Side-chain swaps in an antibody Fv directed at olivetolic acid cyclase

A proline at the start of a helix was the landmark of the site studied on olivetolic acid cyclase, an enzyme of cannabinoid biosynthesis in Cannabis sativa. Around it lay a mostly helical surface of mixed nonpolar, polar and charged residues.

The target sequence was: MAVKHLIVLKFKDEITEAQKEEFFKTYVNLVNIIPAMKDVYWGKDVTQKNKEEGYTHIVEVTFESVETIQDYIIHPAHVGFGDVYRSFWEKLLIFDYTPRK

The starting binder was an antibody Fv: VH: DVQLQESGPSLVKPSQTLSLTCSVTGDSITSFIWSWIRKFPGNRLEYMGYVLNPTYAHYNPSLKSRISITRDTSKNQYYLDLNSVTTEDTATYYCANDGEGYWGQGTLVTVSA VL: DIVLTQSPATLSVTPGNSVSLSCRASQSIRDGLHWYQQKSHESPRLLIKFASQSLSGIPSRFSGSGSGTDFTLSINSVETEDFGMYFCQQPHSWPFTFGGGTKLEIK

Co-folded model of the target and the binder:
Amino acid sequence: MAVKHLIVLKFKDEITEAQKEEFFKTYVNLVNIIPAMKDVYWGKDVTQKNKEEGYTHIVEVTFESVETIQDYIIHPAHVGFGDVYRSFWEKLLIFDYTPRK
Amino acid sequence: DVQLQESGPSLVKPSQTLSLTCSVTGDSITSFIWSWIRKFPGNRLEYMGYVLNPTYAHYNPSLKSRISITRDTSKNQYYLDLNSVTTEDTATYYCANDGEGYWGQGTLVTVSA
Amino acid sequence: DIVLTQSPATLSVTPGNSVSLSCRASQSIRDGLHWYQQKSHESPRLLIKFASQSLSGIPSRFSGSGSGTDFTLSINSVETEDFGMYFCQQPHSWPFTFGGGTKLEIK
Repeated sequence: MAVKHLIVLKFKDEITEAQKEEFFKTYVNLVNIIPAMKDVYWGKDVTQKNKEEGYTHIVEVTFESVETIQDYIIHPAHVGFGDVYRSFWEKLLIFDYTPRK
Repeated sequence: DVQLQESGPSLVKPSQTLSLTCSVTGDSITSFIWSWIRKFPGNRLEYMGYVLNPTYAHYNPSLKSRISITRDTSKNQYYLDLNSVTTEDTATYYCANDGEGYWGQGTLVTVSA
Repeated sequence: DIVLTQSPATLSVTPGNSVSLSCRASQSIRDGLHWYQQKSHESPRLLIKFASQSLSGIPSRFSGSGSGTDFTLSINSVETEDFGMYFCQQPHSWPFTFGGGTKLEIK
């Protein structure tokens, strides 16, 4: 059963646009390294209906199951990404769900 | 297109440090995982470690206290240092981009008195 | 460490025939397996990633299948340029490991 891993984030004020692009380019490249990651998309909030909440960006990752999310979490490339980039964000909101129609 | 080229000495004495350079052309080393892999006589391959932007490195536990992988983004190069070598470190050393599957042509390093 | 066992060690084939190469993992790696080809005096070339994903520039006669512990690289209608060494590699769990290889040679 496919699972969508959503990360809604706000960067710290001092993070530049170039640093944000580096962040996302590096994260997206993890799909080429971490077997559990099946697909990745990211983007900016285009309607800004939640501007007061401060979140500006979203990442969507597809996993084949909840169990494979654990494989991703402990994968050294994901751990290394976290070690490098956790100082970039002010806050995150994470949802894992199975899409329903 | 991405090209990788290993360079360094072909002969190193036991107990010395083996130092190799990987020169990358066709892409920047700042956004990918860059690794060192070696092939022993008899076709056994060993994944030695990798470096990730900015300078996160992850090493095979079999080499942990002896290995260092670093980079210089201004030269678009990354490096292998393997300390305290023995004859068992004789191998062909490759640099590689794991995500894209590009490898250098390899350089044979012989450890001999 | 995850041990990858490749079989057979050597596979002799007449060009035009099809072959299958086996890689078995000591524990489940799900679909986390890559296949490489290495010809004499050349660098390895990535053929298949994540068990079955094809790559641009790789002939369609190469295909991969399997998941968990048992994986197969298939070569339909082997061509003379296909002879050489084939390695499987797992990027699933650290440290990443390689199989011992299968030599594909002309019969």

Binder residues are marked HC or LC for the heavy or light chain, and unmarked residues belong to the target. Numbering runs sequentially along each chain and follows no antibody convention. All structures were predicted by computation, and all outcomes came from scoring their interfaces, with nothing measured. Each design was made from, and compared with, the best one so far, called the parent.

The first design combined two swaps in CDR-H1, F to G at HC position 32 and I to Y at HC position 33. The phenylalanine had rested against N29, and the isoleucine against the target's I33. The calculation strongly favored the pair, and both swaps were carried forward. HC Y33 reached across L30, I33 and A77 and hydrogen-bonded to the backbone of A77, while the backbone of HC G32 bonded to T26. Tyrosine probably suited this spot by covering nonpolar surface with its ring and anchoring its hydroxyl, and glycine may have let the loop settle closer, but their shares could not be separated.

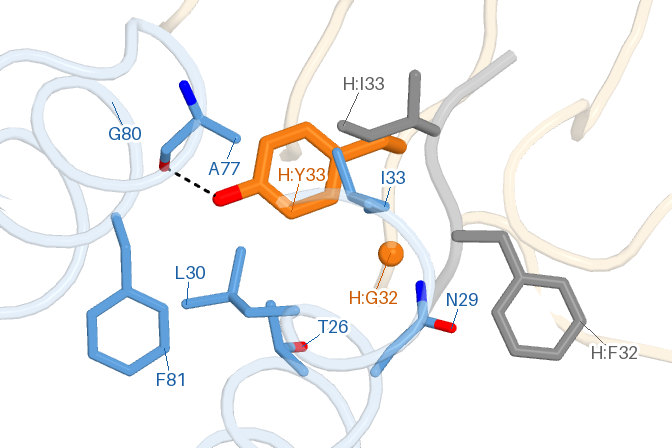
HC F32 to G and HC I33 to Y near T26, N29, L30, I33 and A77, with old side chains in gray, new ones in orange and target residues in blue. Dashes in these pictures mark polar contacts in a single prediction; the description keeps to bonds found in a majority of the models.

Next, S to A at HC position 31 was paired with G to R at HC position 101, in CDR-H3. The serine had touched E22, whereas the glycine had no lasting contact with the target. This design ranked higher and became the parent. HC A31 lay against both E22 and K25, and HC R101 found no steady partner. Nearby, HC D98 gained hydrogen bonds to N29 and N32 as HC E100 lost its bond to N32. The benefit may have come from the alanine's packing, from a rearranged CDR-H3, or from both.

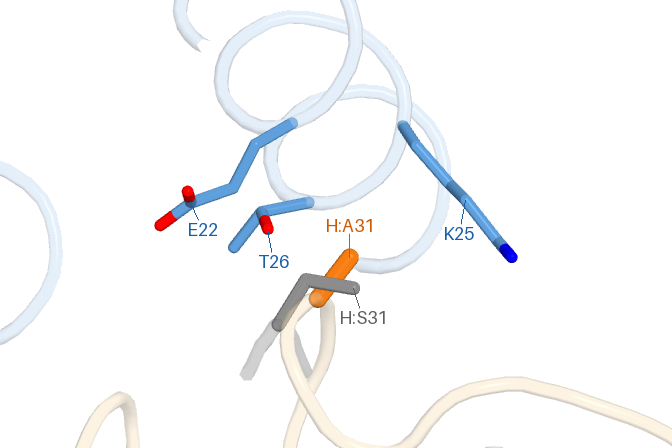
HC S31 to A beside E22, K25 and T26.

In CDR-H2, a swap of Y to G at HC position 56 replaced a ring that lay over G80, D83 and V84. The design was predicted to bind far more weakly. Glycine only grazed V84, and HC D98 no longer packed against N32. Since G80 has no side chain, it presumably left a flat patch on the helix that a broad ring could cover well.

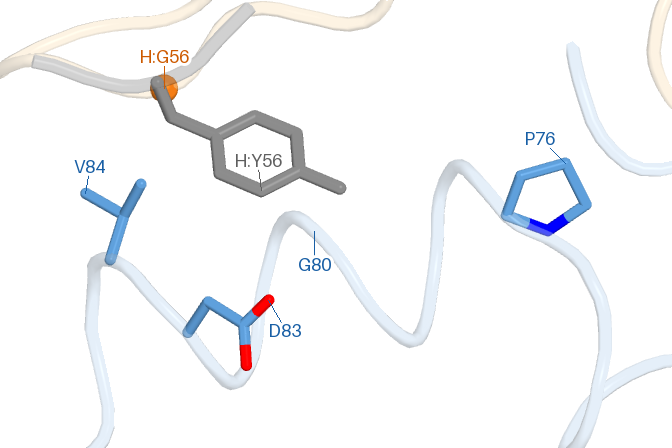
HC Y56 to G beside P76, G80, D83 and V84.

Another single swap in that loop, L to F at HC position 52, changed a residue then in contact with V84 and Y85. It ranked far lower than the parent. The phenylalanine kept those neighbors and added G80 and F81, and HC Y33 gained a backbone hydrogen bond to N29, but HC Y50 lost its bond to the backbone of P76. The contacts alone did not explain so large a drop, although the bigger ring may have crowded the interface.

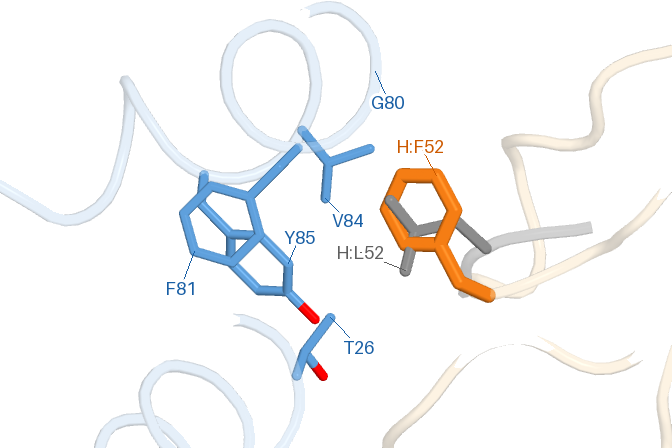
HC L52 to F among G80, F81, V84 and Y85.

The following design joined Y to M at HC position 33 with G to V at LC position 32, in CDR-L1. In the parent, the tyrosine contacted T26, L30, I33 and A77, and the glycine just brushed P35. The combination was heavily disfavored by the calculation. No reliable binding arrangement emerged, so new contacts could not be assigned. Loss of the tyrosine's ring and hydroxyl, or a branched side chain too near P35, could have been responsible.

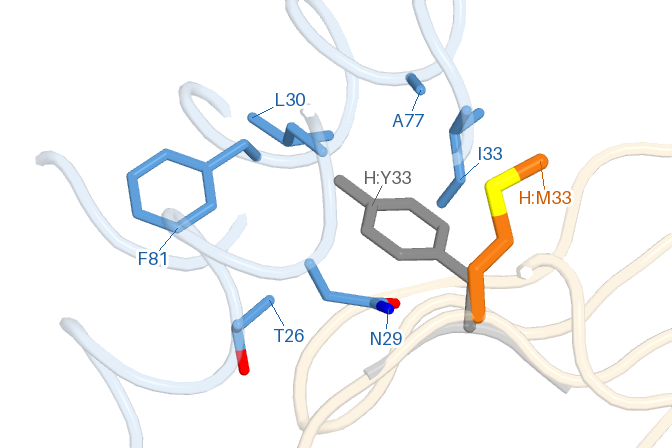
HC Y33 to M, laid onto the parent's pose, near T26, L30, I33 and A77.

Two aspartates were then introduced, N to D at HC position 53 and F to D at LC position 96, in CDR-L3. The asparagine had touched V84, and the phenylalanine had leaned on H75 and P76. By the score, this design was much inferior. HC D53 still met V84, but LC D96 made no stable contact, and LC R30 stopped packing against D71. Uncovering P76 was a plausible cost, as was placing a negative charge near E22, though neither was tested alone.

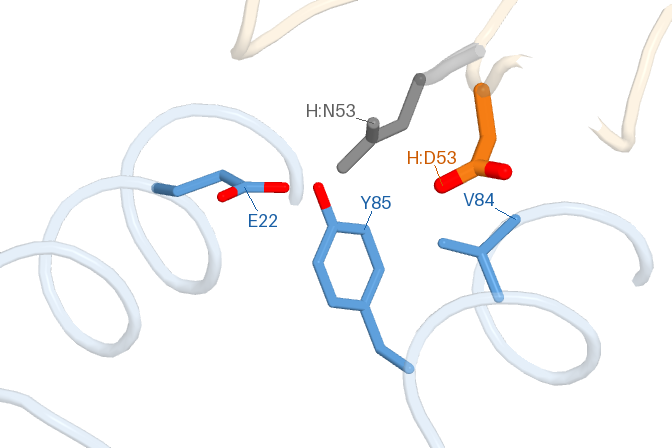
HC N53 to D near E22, V84 and Y85.

Swaps of G to R at HC position 32 and G to R at HC position 99 came next. The former glycine bonded to T26 through its backbone, and the latter, in CDR-H3, sat at the edge of N32 and I33. The design ranked far lower. The Fv could not be placed on the target with confidence, which suggested, without showing, that at least one of these positions lacked room for a long, charged side chain.

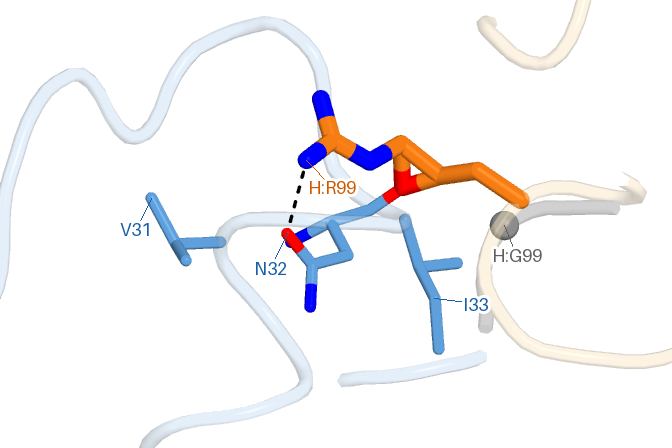
HC G99 to R beside V31, N32 and I33.

A lone swap of H to L at HC position 58 altered a CDR-H2 residue that rested on P76. This design was predicted to bind more tightly and took over as the parent. Leucine kept the contact with P76, while the hydrogen bond from HC Y50 to that residue's backbone disappeared. A wholly nonpolar side chain probably matched the proline ring better than the polar imidazole had. The result also argued against that bond being the main reason for the drop with HC F52.

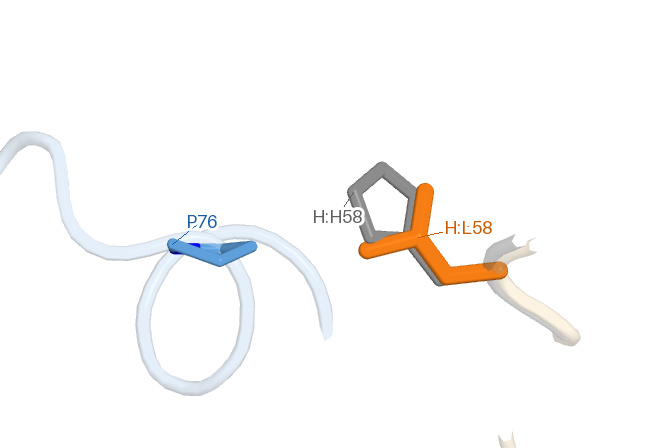
HC H58 to L next to P76.

From this parent, Y to L at HC position 33 was combined with Y to N at HC position 56. One tyrosine had spanned T26, L30, I33 and A77, and the other G80, D83 and V84. The calculation disfavored the result by a wide margin. HC L33 touched only I33 and offered no hydrogen bond to A77, and HC N56 kept G80 and V84 but lost D83. Both replacements seemed too short to cover what the rings had covered.

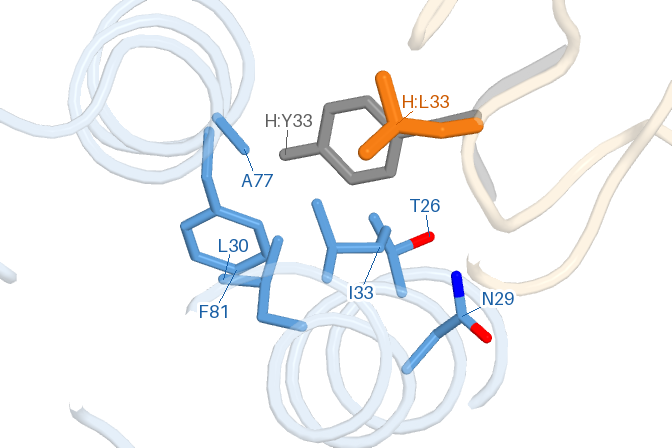
HC Y33 to L among T26, L30, I33 and A77.

Another design carried G to Y at HC position 32 and K to N at LC position 49, a framework site. The glycine's backbone had hydrogen-bonded to T26, and the lysine to N32. It was inferior to the parent by the score. HC Y32 preserved the backbone bond and added packing against K25 and N29, but LC N49 lost hold of the target. Packing also lapsed between HC A31 and K25, HC D98 and N32, and LC F50 and I33. The ring may have displaced its neighbors, and asparagine was probably too short to stand in for lysine.

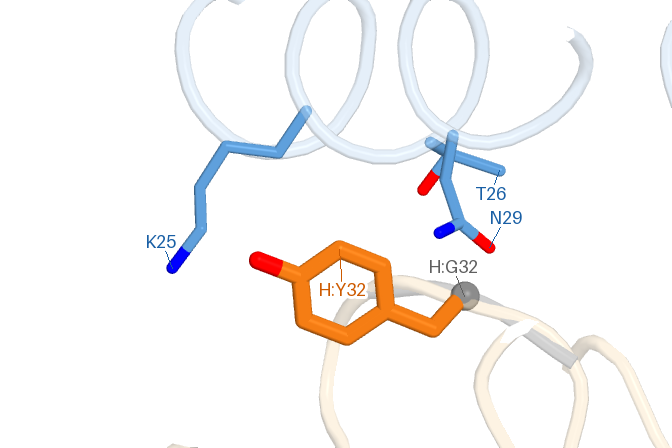
HC G32 to Y beside K25, T26 and N29.

Valine was then placed in both third CDRs, as G to V at HC position 99 and P to V at LC position 91. The glycine had lightly touched N32 and I33, while the proline sat against P35 and made a backbone hydrogen bond to H75. Predicted binding was much weaker. LC V91 reproduced the proline's contacts, whereas HC V99 pressed against N32, and HC D98 lost both its bond and its packing there. This pointed to crowding in CDR-H3, although a cost from removing the rigid proline remained possible.

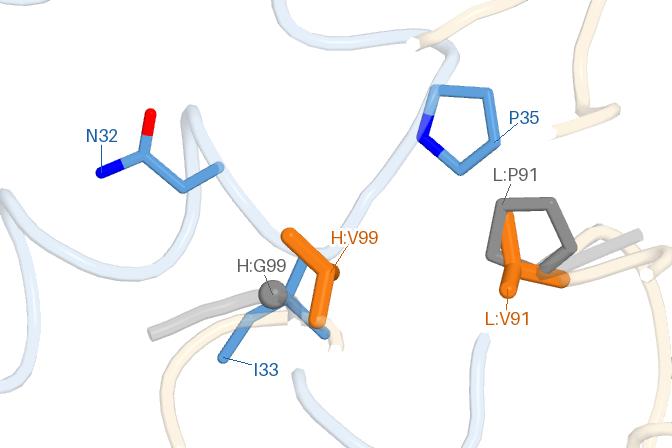
LC P91 to V and HC G99 to V near N32, I33 and P35.

A swap of G to L at HC position 32 was accompanied by D to N at LC position 31. The glycine had its backbone bond to T26, and the aspartate formed a salt bridge with K38 while lying near the like-charged E64. The design ranked below the parent. HC L32 kept the backbone bond and met K25 and N29, and, as with tyrosine there, HC D98 ceased to pack against N32. LC N31 merely skimmed P35. Any relief of repulsion from E64 was apparently outweighed by the lost salt bridge, the added bulk, or both.

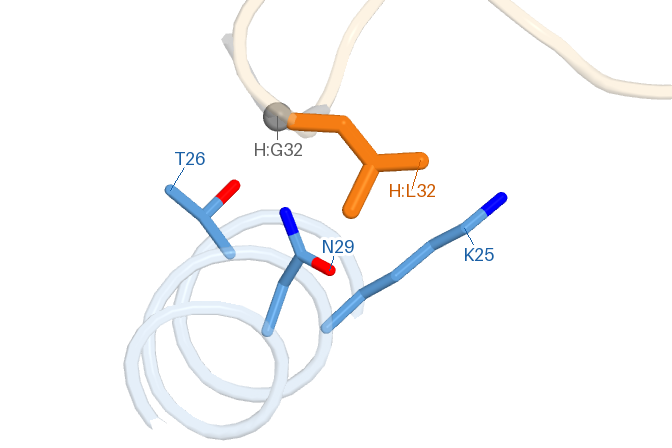
HC G32 to L beside K25, T26 and N29.

The swap of Y to N at HC position 56 recurred, now with D to N at HC position 98. The tyrosine had covered G80, D83 and V84, and the aspartate had bonded to N29 and N32. This pair was disfavored by the calculation. HC N56 again missed D83, and HC N98 retained only the hydrogen bond to N32. The penalty was smaller than when HC N56 came with HC L33, hinting that the leucine had contributed to that earlier loss.

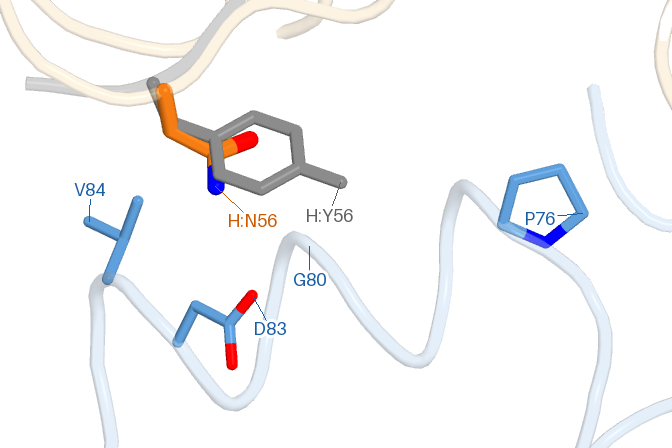
HC Y56 to N near P76, G80, D83 and V84.

In a further design, Y to L at HC position 56 went with D to T at LC position 31, changing the ring over G80, D83 and V84 and the partner of K38. It proved far inferior by the score. The leucine contacted G80 and V84 but not D83, the threonine had no consistent contact, and LC R30 came away from T68. Nonpolar character alone may not have replaced the flat ring, but the missing salt bridge confounded that reading.

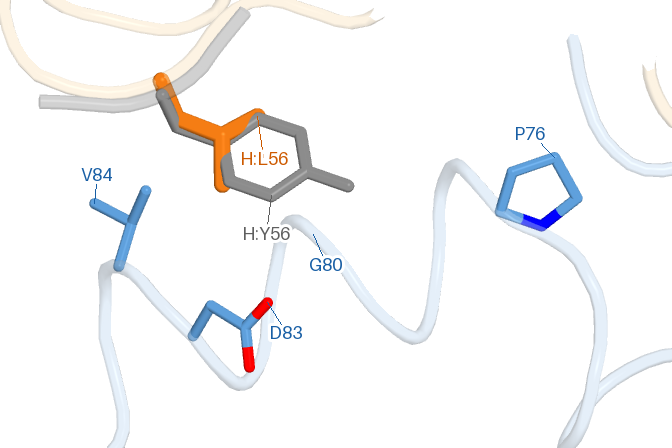
HC Y56 to L near P76, G80, D83 and V84.

The swap of L to V at HC position 52 was made alone, at a leucine that in this parent lay against G80 and V84. The design was predicted to bind much more weakly. Valine made only glancing contact with T26 and V84, probably because it was too short. Taken with the phenylalanine result, this suggested a space closely matched to leucine in size and shape.

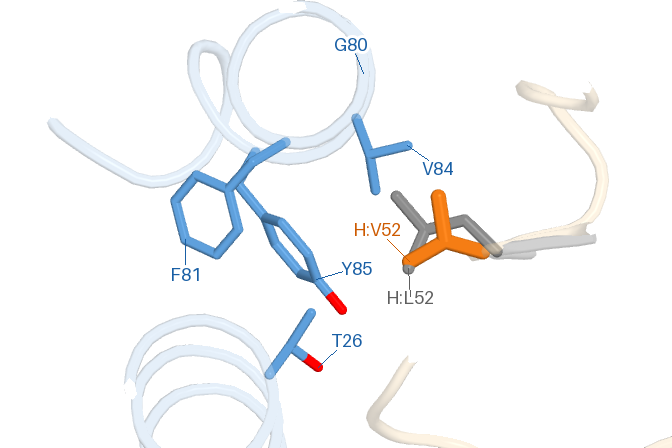
HC L52 to V among T26, G80, F81, V84 and Y85.

On the light chain, G to M at LC position 32 was combined with F to I at LC position 96. The glycine had been just within reach of P35, and the phenylalanine had rested on H75 and P76. The calculation strongly disfavored this design. It yielded no dependable model of the complex, leaving the cause open. Both designs that enlarged LC G32 ended this way, which was consistent with little room near P35, but each carried a second swap.

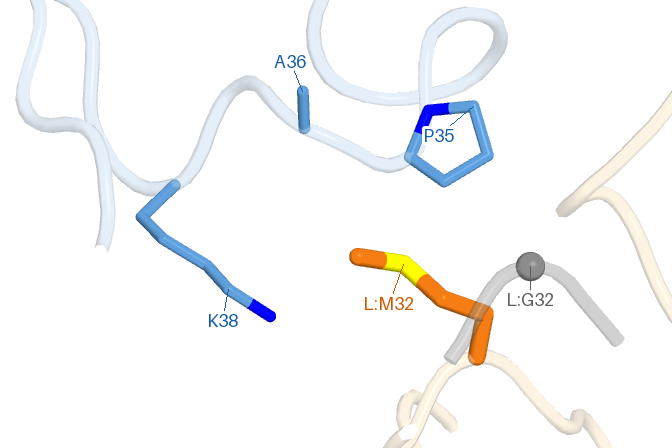
LC G32 to M near P35, A36 and K38.

The best design overall was therefore the one that introduced HC L58, and it ranked far higher than the starting Fv. It also carried HC A31, HC G32, HC Y33 and HC R101, with the light chain unchanged. Its interface was confidently predicted and included a salt bridge from HC D27 to K25.

Its sequence was: VH: DVQLQESGPSLVKPSQTLSLTCSVTGDSITAGYWSWIRKFPGNRLEYMGYVLNPTYALYNPSLKSRISITRDTSKNQYYLDLNSVTTEDTATYYCANDGERYWGQGTLVTVSA VL: DIVLTQSPATLSVTPGNSVSLSCRASQSIRDGLHWYQQKSHESPRLLIKFASQSLSGIPSRFSGSGSGTDFTLSINSVETEDFGMYFCQQPHSWPFTFGGGTKLEIK

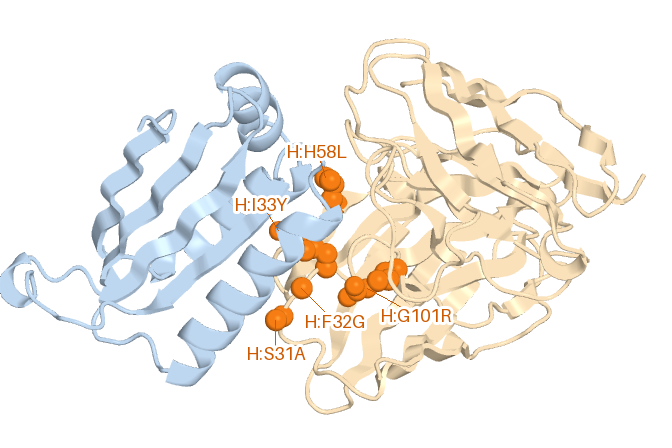
The whole final complex, with the target in pale blue, the binder in pale orange and the side chains that differ from the start as orange spheres.

Taken together, the predictions favored a binder that covered the target's helices with closely fitted rings and leucines. The heavy chain did best with tyrosine at position 33, reaching L30, I33 and the backbone of A77, and tyrosine at position 56, lying over G80, D83 and V84. Leucine was preferred at HC position 52, beside V84, and at HC position 58, against P76, which LC W94 and LC F96 also contacted. The evidence was firmest at HC positions 52, 56 and 58, where swaps were made singly. Around this core, the favored designs kept polar partners in HC D98 for N29 and N32, LC K49 for N32, and LC D31 for K38.

The predictions argued against shrinking either tyrosine or making HC L52 larger or smaller. On the less certain evidence of paired swaps, they also argued against replacing LC F96, removing those polar partners, or adding side chains to the glycines at HC positions 32 and 99 and LC position 32. Touching more of the target was not enough for a side chain to be favored, and fit with its neighbors appeared to matter more.